Student: A tryptophan on a helix marks the site on our target, a DUF4145 domain-containing protein from Hyphomicrobiales. The target sequence is: MHSLGNYPHVEETEYSKEDQKLAESEPDWTMERFVALLKCDVAHCGEVVAVGGNRVAELFQDFEGREQHWESALVPLFVRPAPHIIPVSKNLSPACNKQLGKAFELYWLDKASCANRLRIFVERLMDHFEAPTTKLTKKDKVHLLNLSERIEEFDKMKPGHKDALDALRHVGNYGSHEGQIDTAALLDCFELLEDALDELIDEKKAMLAAKAQKLIQNKGKNTW

The binder is a nanobody, numbered sequentially along its chain, and starts as: QVQLQESGGGLVQPGGSLRLSCAASGFKLRFRGMSWVRQAPGEGREWVSYIDAFFGLLYYARSVKGRFTIARDNVKNTLYLLMDSLKSDDTAVYYCARSDEPFFRPPRYHHWGQGTQVTVSS

Co-folded model of the target and the binder:
């Protein structure tokens, strides 16, 4: 993708202009708004993406801590259409696809809400695989399973994904409770989710194993 | 563990070309903004180039625009800097750096490589 035009359009807020009139103002009191249009440069693409947000001054310090200076930074608050942070498989249910799409949009606007959407995505993923929603107690009464319990039952059905799904549940709950989340932790959640979906939805390891078996079965065979 | 290892530096004549590599381990490059930063002898650090995580947007310092190309190979998990038309003032140690922000933000890098020396002299 590339920017349409030479640089983003930027305007300083009236409040920032008023703050700049103070004798003791600092560069980090500056608040600017930006908008930009991006265009896909992949052949036959041509998708246009609208980006908007703030431009702020941030204090830069070299990694040895010896020099400091102010730099401007673009902080996107919305991106339309939102980029697919991870691939969206055609094999996802519509309910899963909806939640993942919301997570991609919220990443730019509110990372804590994005994390919560990933937790809701895990709930829809349990629905996609028909993980149990209830369990009988020892006295034959119906117990409604929470997400943690559904993940445990799901791990009995398709082992090897419990830790990744639990991590998404925990980070989503933390984001909802605290109202903020670390960006690196959220990106780690997307990486864990991509790996899980590659196996659960697209079955990539099973597909590679089938390719390997075909090569083994063709061993010694002339295919001119 | 996150590790970044630069290679490909060396001595080159003015007008020459080099290709720097940065092998990454412990994370997938496509999830992070990545930069090349250089430090000439007796100078502070100078940002050179950046590639963002999700849009593939490429940014260059004015001093290198049109001569340098940043590229990423997600299969090899390796970042590249292709340097053409090298000048003596390109002489520096070149570092790759990882940002935890996927969109361009100047110099908030959480992980750095050890650097590779590029020397341009006749």
């Amino acid at each position: 993708m590339h920017s349409l035009g030479n640089y983003p359009h930027v305007e300083e807020t009236e409040y920032s202009k008023e703050d700049q009139k103070l004798a003791e103002s600092e560069p980090d009191w500056t608040m600017e708004r930006f908008v930009a249009l991006l265009k896909c440069d992949v052949a036959h693409c041509g998708e246009v993406v609208a980006v908007g947000g703030n431009r702020v001054a941030e204090l830069f310090q070299d990694f040895e801590g010896r020099e400091q200076h102010w730099e401007s930074a673009l902080v996107p608050l919305f991106v339309r259409p939102a980029p697919h942070i991870i691939p969206v498989s055609k094999n996802l249910s519509p309910a899963c696809n909806k939640q993942l799409g919301k997570a991609f949009e919220l990443y730019w606007l509110d990372k804590a809400s994005c994390a919560n959407r990933l937790r809701i995505f895990v709930e829809r993923l349990m629905d996609h695989f028909e993980a149990p929603t209830t369990k009988l107690t020892k006295k034959d009464k119906v117990h409604l399973l929470n997400l943690s319990e559904r993940i445990e039952e799901f791990d009995k059905m398709k082992p090897g994904h419990k830790d990744a799904l639990d991590a998404l549940r925990h980070v989503g709950n933390y984001g909802s409770h605290e109202g903020q989340i670390d960006t690196a932790a959220l990106l780690d959640c997307f990486e864990l989710l991509e790996d899980a979906l590659d196996e659960l939805i697209d079955e990539k390891k099973a597909m590679l194993a089938a390719k390997a078996q075909k090569l083994i079965q063709n061993k010694g065979k002339n295919t001119w | 563990q996150v590790q970044l290892q630069e290679s490909g530096g060396g001595l080159v004549q003015p007008g020459g070309s080099l290709r720097l590599s940065c092998a990454a381990s412990g994370f997938k490059l496509r999830f992070r903004g990545m930069s090349w930063v250089r430090q000439a002898p007796g100078e502070g650090r100078e940002w050179v180039s950046y590639i963002d995580a999700f849009f593939g947007l490429l940014y260059y310092a004015r001093s290198v625009k049109g001569r340098f190309t940043i590229a990423r190979d997600n299969v090899k998990n390796t970042l590249y800097l292709l340097m053409d038309s090298l000048k003596s003032d390109d002489t520096a140690v070149y570092y790759c750096a990882r940002s935890d922000e996927p969109f361009f933000r100047p110099p908030r890098y959480h992980h750095w490589g050890q650097g590779t020396q590029v020397t341009v002299s006749s």

Tutor: Every structure and binding outcome here is predicted, and none is measured. Each mutant is compared with the template, the best design so far.

Student: I can only afford mutants that improve binding. Does E to T at binder position 101 qualify?

Tutor: It doesn't; predicted binding goes down. E101 in CDR3 only grazes target T183, yet the mutant cannot be placed reliably. That slim contact doesn't explain the loss.

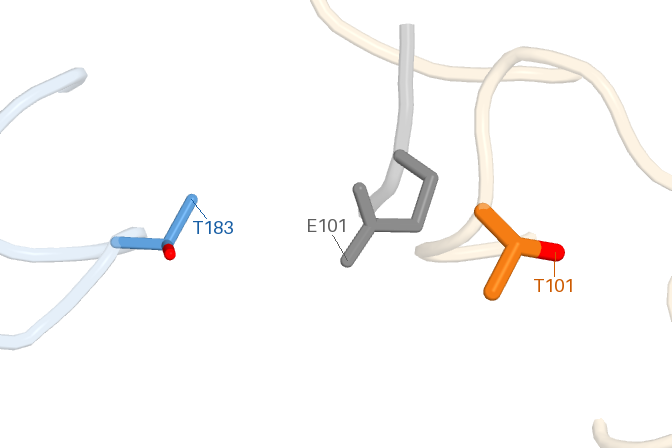
E to T at position 101 near target T183, with the old side chain gray, the new one orange and target residues blue. Throughout, dashed lines are the polar contacts of just the one model drawn; the description keeps to bonds found in a majority of the models.

Student: Is F to T at position 54, with L to M at 57, tighter or looser?

Tutor: Neither; predicted affinity roughly matches the template, which stays. In CDR2, F54 lies against target I85, W108 and L187, while the smaller threonine meets P83 and W108. M57 keeps target H2 and L38 and adds M1, so gains may offset losses.

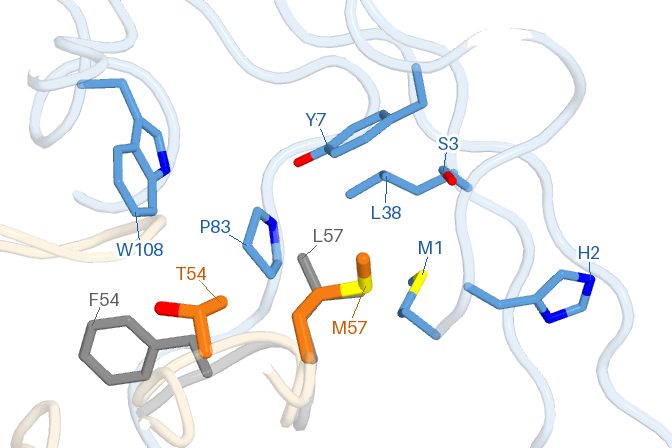
F to T at position 54 and L to M at 57, with target M1, H2, L38, P83 and W108.

Student: Tell me plainly whether R to I at position 30 helps or harms.

Tutor: It harms predicted binding. R30 in CDR1 forms a salt bridge with target E194 and a hydrogen bond to the I85 backbone. An isoleucine side chain can make neither, which may be why no dependable pose emerges.

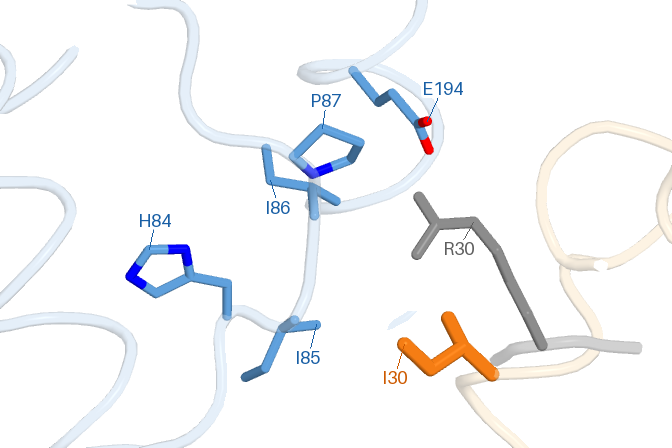
R to I at position 30, with target I85, P87 and E194.

Student: Would you expect F to K at position 31, with E to Y at 101, to destabilise the complex?

Tutor: Yes, it is predicted to be far less stable, with no convincing arrangement. Binder F31 nestles against target I85, I86, F190 and E191. A charge in that largely greasy patch is plausibly costly, but the mutation at 101 may contribute too.

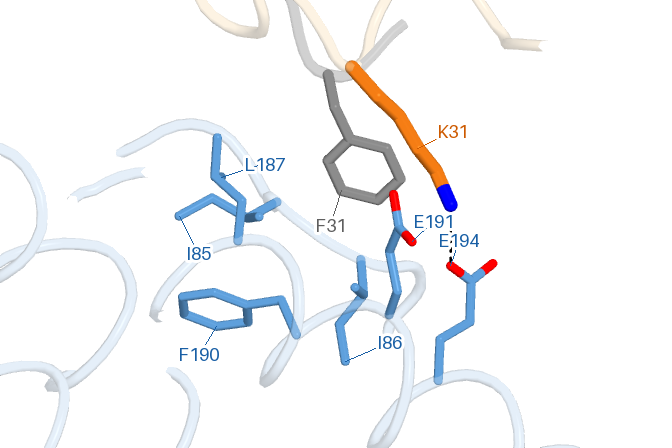
F to K at position 31, with target I85, I86, F190 and E191.

Student: True or false: K to V at position 28, F to N at 31 and R to D at 32 together outperform the template.

Tutor: False; the mutant is predicted to fall far short, and its placement is uncertain. In the template, K28 leans on target E191, F31 covers the greasy patch, and R32 touches L187 and pairs with D188. Aspartate could repel D188, though the three effects cannot be separated.

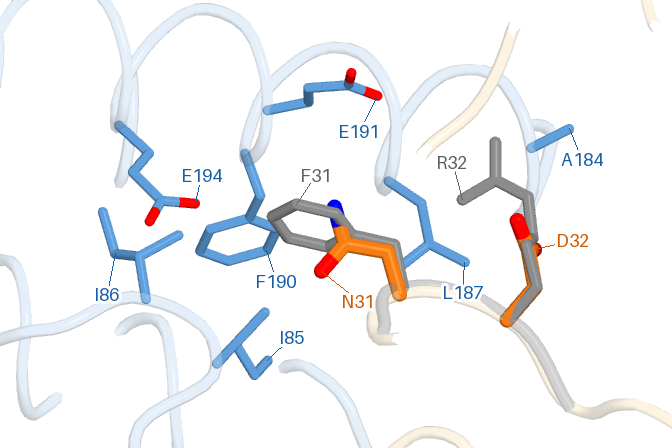
F to N at position 31 and R to D at 32, laid onto the template's pose, with target I85, L187 and E191.

Student: Does K to T at position 28, with R to V at 30 and R to E at 105, earn a place in my budget?

Tutor: It doesn't; predicted binding drops steeply, leaving no trustworthy pose. Besides changing the contact with target E191, it removes the arginines that pair with E194 and E58. Losing three positive charges and adding a negative one probably suits this acidic surface poorly.

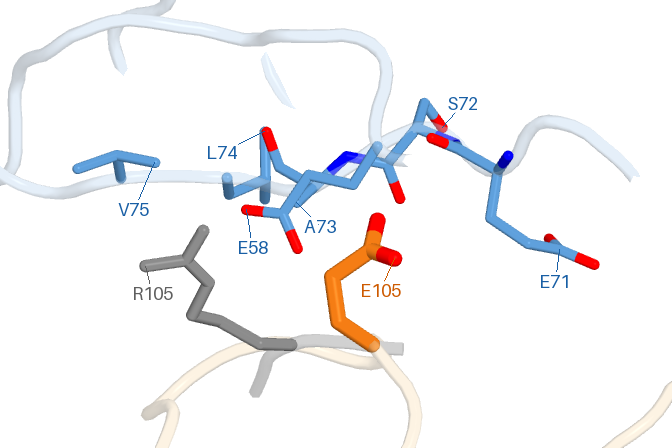
R to E at position 105, laid onto the template's pose, with target E58 and E71.

Student: Is G to R at position 56 a tighter or a looser binder?

Tutor: Neither; modelled affinity is about level, so the template stays. G56 in CDR2 skims target M1, and arginine finds no lasting partner. Elsewhere, binder R105 trades target E58 for E71. Extra positive charge alone seems to buy nothing here.

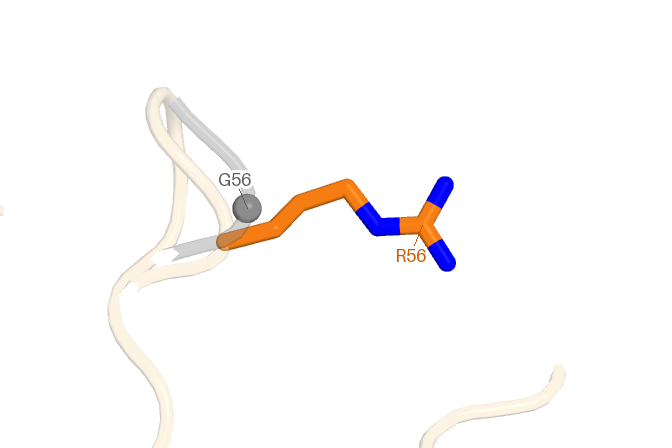
G to R at position 56, with no target residue close enough to draw.

Student: Does F to R at position 31, with R to T at 105, help or harm?

Tutor: It harms predicted binding greatly, and the binder has no clear placement. The ring against target I85, I86 and F190 goes, as does the salt bridge to E58. I suspect the charge at 31, but this pair doesn't isolate it.

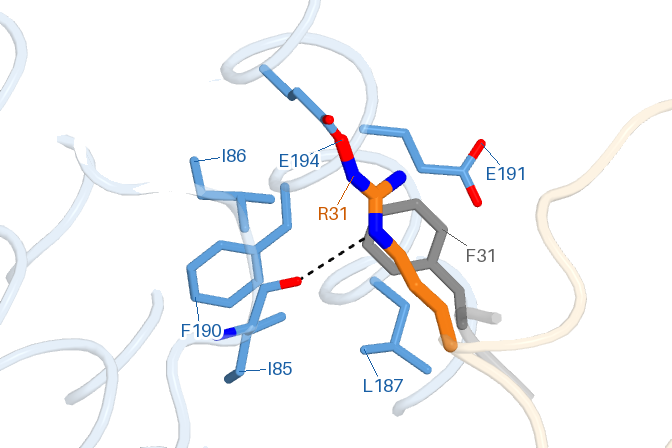
F to R at position 31, with target I85, I86, F190 and E191.

Student: Would D to E at position 100 destabilise the complex?

Tutor: No, predicted stability stays about the same, and we keep D100. This CDR3 residue rests on target A184. Glutamate has the same charge and more reach, but only brushes that alanine.

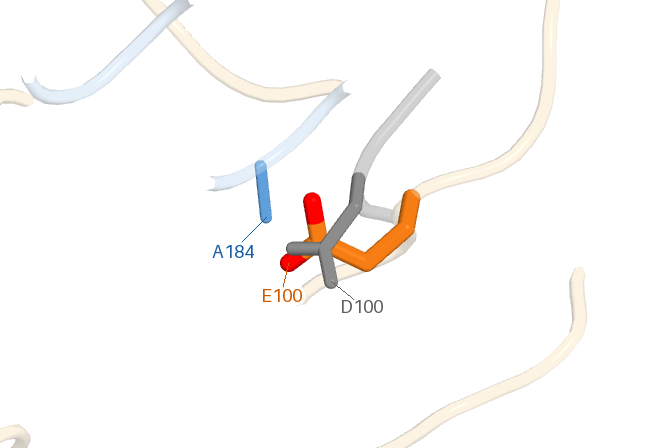
D to E at position 100, with target A184.

Student: True or false: F to W at position 54, P to F at 102 and R to I at 105 beat the template.

Tutor: False; they are predicted to roughly tie, so the template stands. W54 retains target I85, W108 and L187 and adds Y107. Position 102 moves from target Y107 to P76 and W108. I105 gives up the E58 salt bridge, suggesting that bridge is dispensable or compensated.

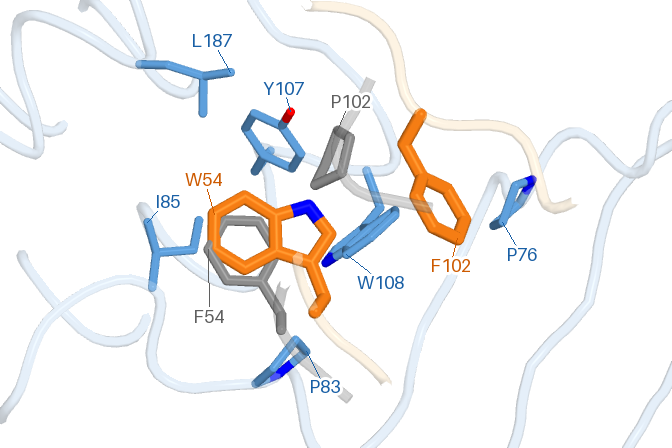
F to W at position 54 and P to F at 102, with target P76, I85, Y107 and W108.

Student: Does R to S at position 105, with P to N at 107, qualify for my budget?

Tutor: It qualifies; predicted binding goes up, and this becomes the template. S105 replaces the salt bridge to target E58 with a hydrogen bond. N107 exchanges proline's contact with target F60 for a hydrogen bond to the L59 backbone, while binder framework W47 takes up F60. Small polar residues may fit this strand better, though neither mutation can claim sole credit.

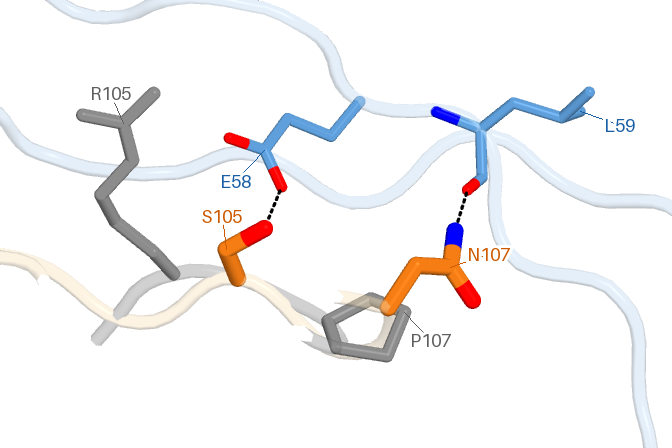
R to S at position 105 and P to N at 107, with the old binder laid onto the new pose beside target E58 and L59.

Student: Against that template, is R to A at position 30 tighter or looser?

Tutor: Looser, by prediction, so R30 stays. Alanine loses the bonds to target E194 and the I85 backbone and holds no steady contact. Since isoleucine also fares worse, arginine's charge and reach probably matter.

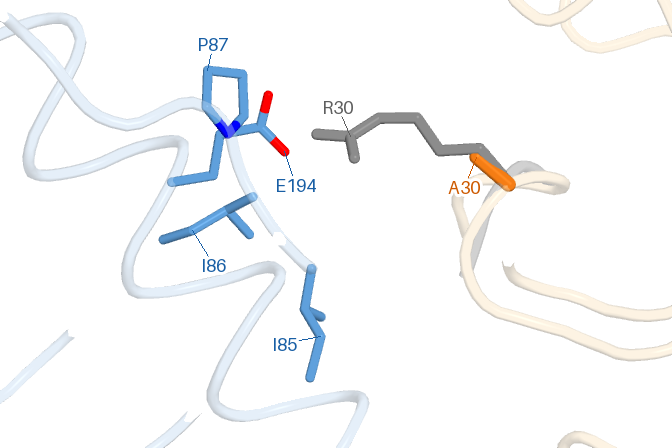
R to A at position 30, with target I85, P87 and E194.

Student: Plainly, does F to L at position 31 help or harm?

Tutor: It helps predicted binding, and L31 joins the template. Leucine keeps target I85 and E191 but lets go of I86 and F190. Meanwhile, binder N107 gains target F60 and a hydrogen bond to the Q61 backbone. Perhaps a smaller hydrophobic residue lets CDR3 settle better.

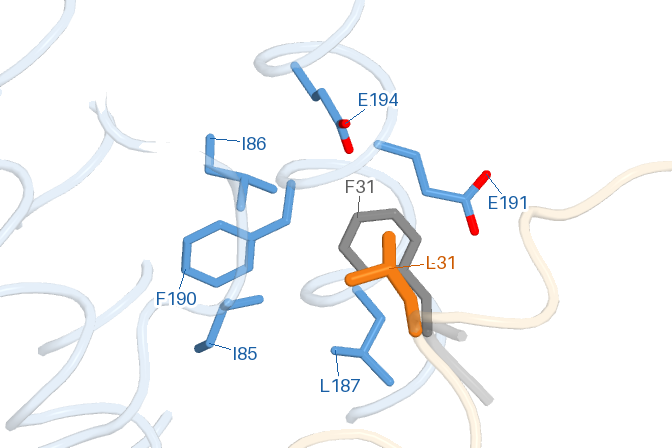
F to L at position 31, with target I85, I86, F190 and E191.

Student: Would you expect F to W at positions 103 and 104, with S to L at 105, to destabilise the complex?

Tutor: No, it is predicted to be far more stable, and all three carry forward. The pose shifts. Where F104 only skims target A73 and L74, W104 lies across V56, E58, F60, A73 and V75 and hydrogen-bonds to E58. Position 103 moves from target L74 and P76 to A73, and L105 loses its E58 bond, just brushing F60. Tryptophan's broad ring and NH donor seem suited to greasy strands carrying an acid, but W104 is never tried alone.

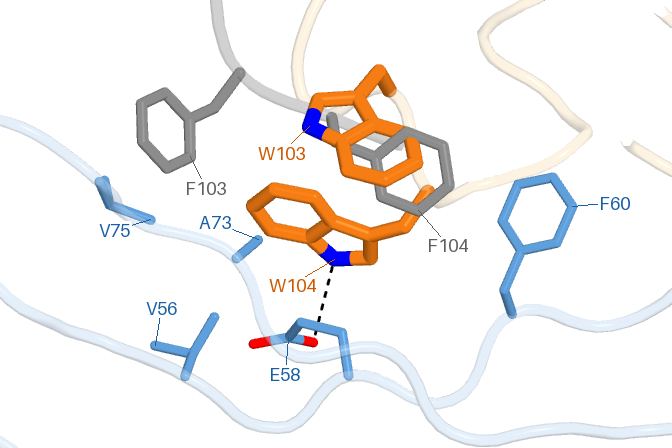
F to W at positions 103 and 104, with the old binder laid onto the new pose beside target V56, E58, F60, A73 and V75.

Student: True or false: L to F at position 31 outperforms this template.

Tutor: False; it is predicted to do far worse. Phenylalanine keeps target I85 and E191 and adds I86. In CDR2, however, F55, L57 and Y59 lose target M1, L74 and A73 respectively, although F55 gains V51. The larger ring may disturb how the neighbouring loop sits.

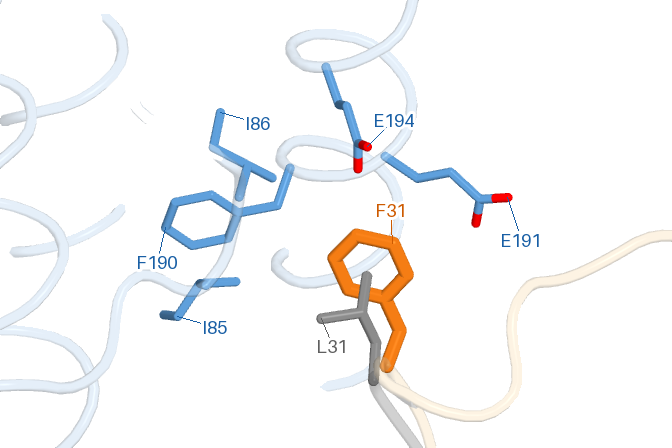
L to F at position 31, with target I85, I86 and E191.

Student: Which design is best overall?

Tutor: The one carrying L31, W103, W104, L105 and N107, with a confident interface and far better predicted binding than the start: QVQLQESGGGLVQPGGSLRLSCAASGFKLRLRGMSWVRQAPGEGREWVSYIDAFFGLLYYARSVKGRFTIARDNVKNTLYLLMDSLKSDDTAVYYCARSDEPWWLPNRYHHWGQGTQVTVSS

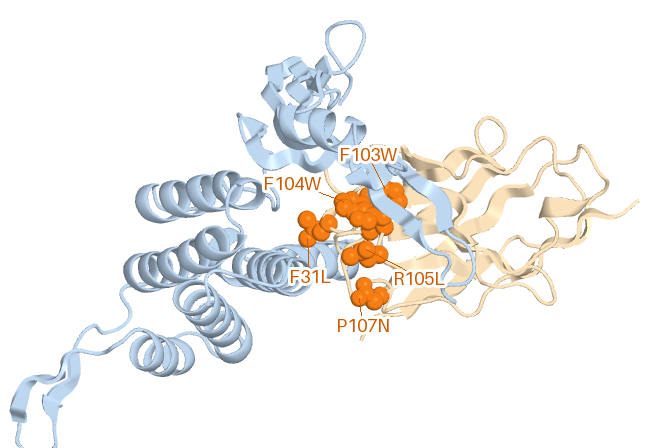
The final complex, with the target pale blue, the binder pale orange and side chains that differ from the start as orange spheres.

Student: So what does this target want from a binder?

Tutor: The predictions favor positive CDR1 residues facing the acidic helix: K28 and R30 at target E194, and R32 at D188 and E191. Of these, only R30 is tested alone. At 31, they prefer leucine to phenylalanine, even though leucine touches less.

They also favor aromatic cover, with binder F54 and F55 around target W108, and W104 across the strands, bonding to E58. W104 arrives with W103 and L105, so treat them as a set. Framework V37, R45, W47 and W112 complete the interface around target F60, F63 and E64.

Avoid stripping positive charge from CDR1 or putting threonine at 101, and be wary of charged or polar residues at 31, which appear only in combinations predicted to bind far worse.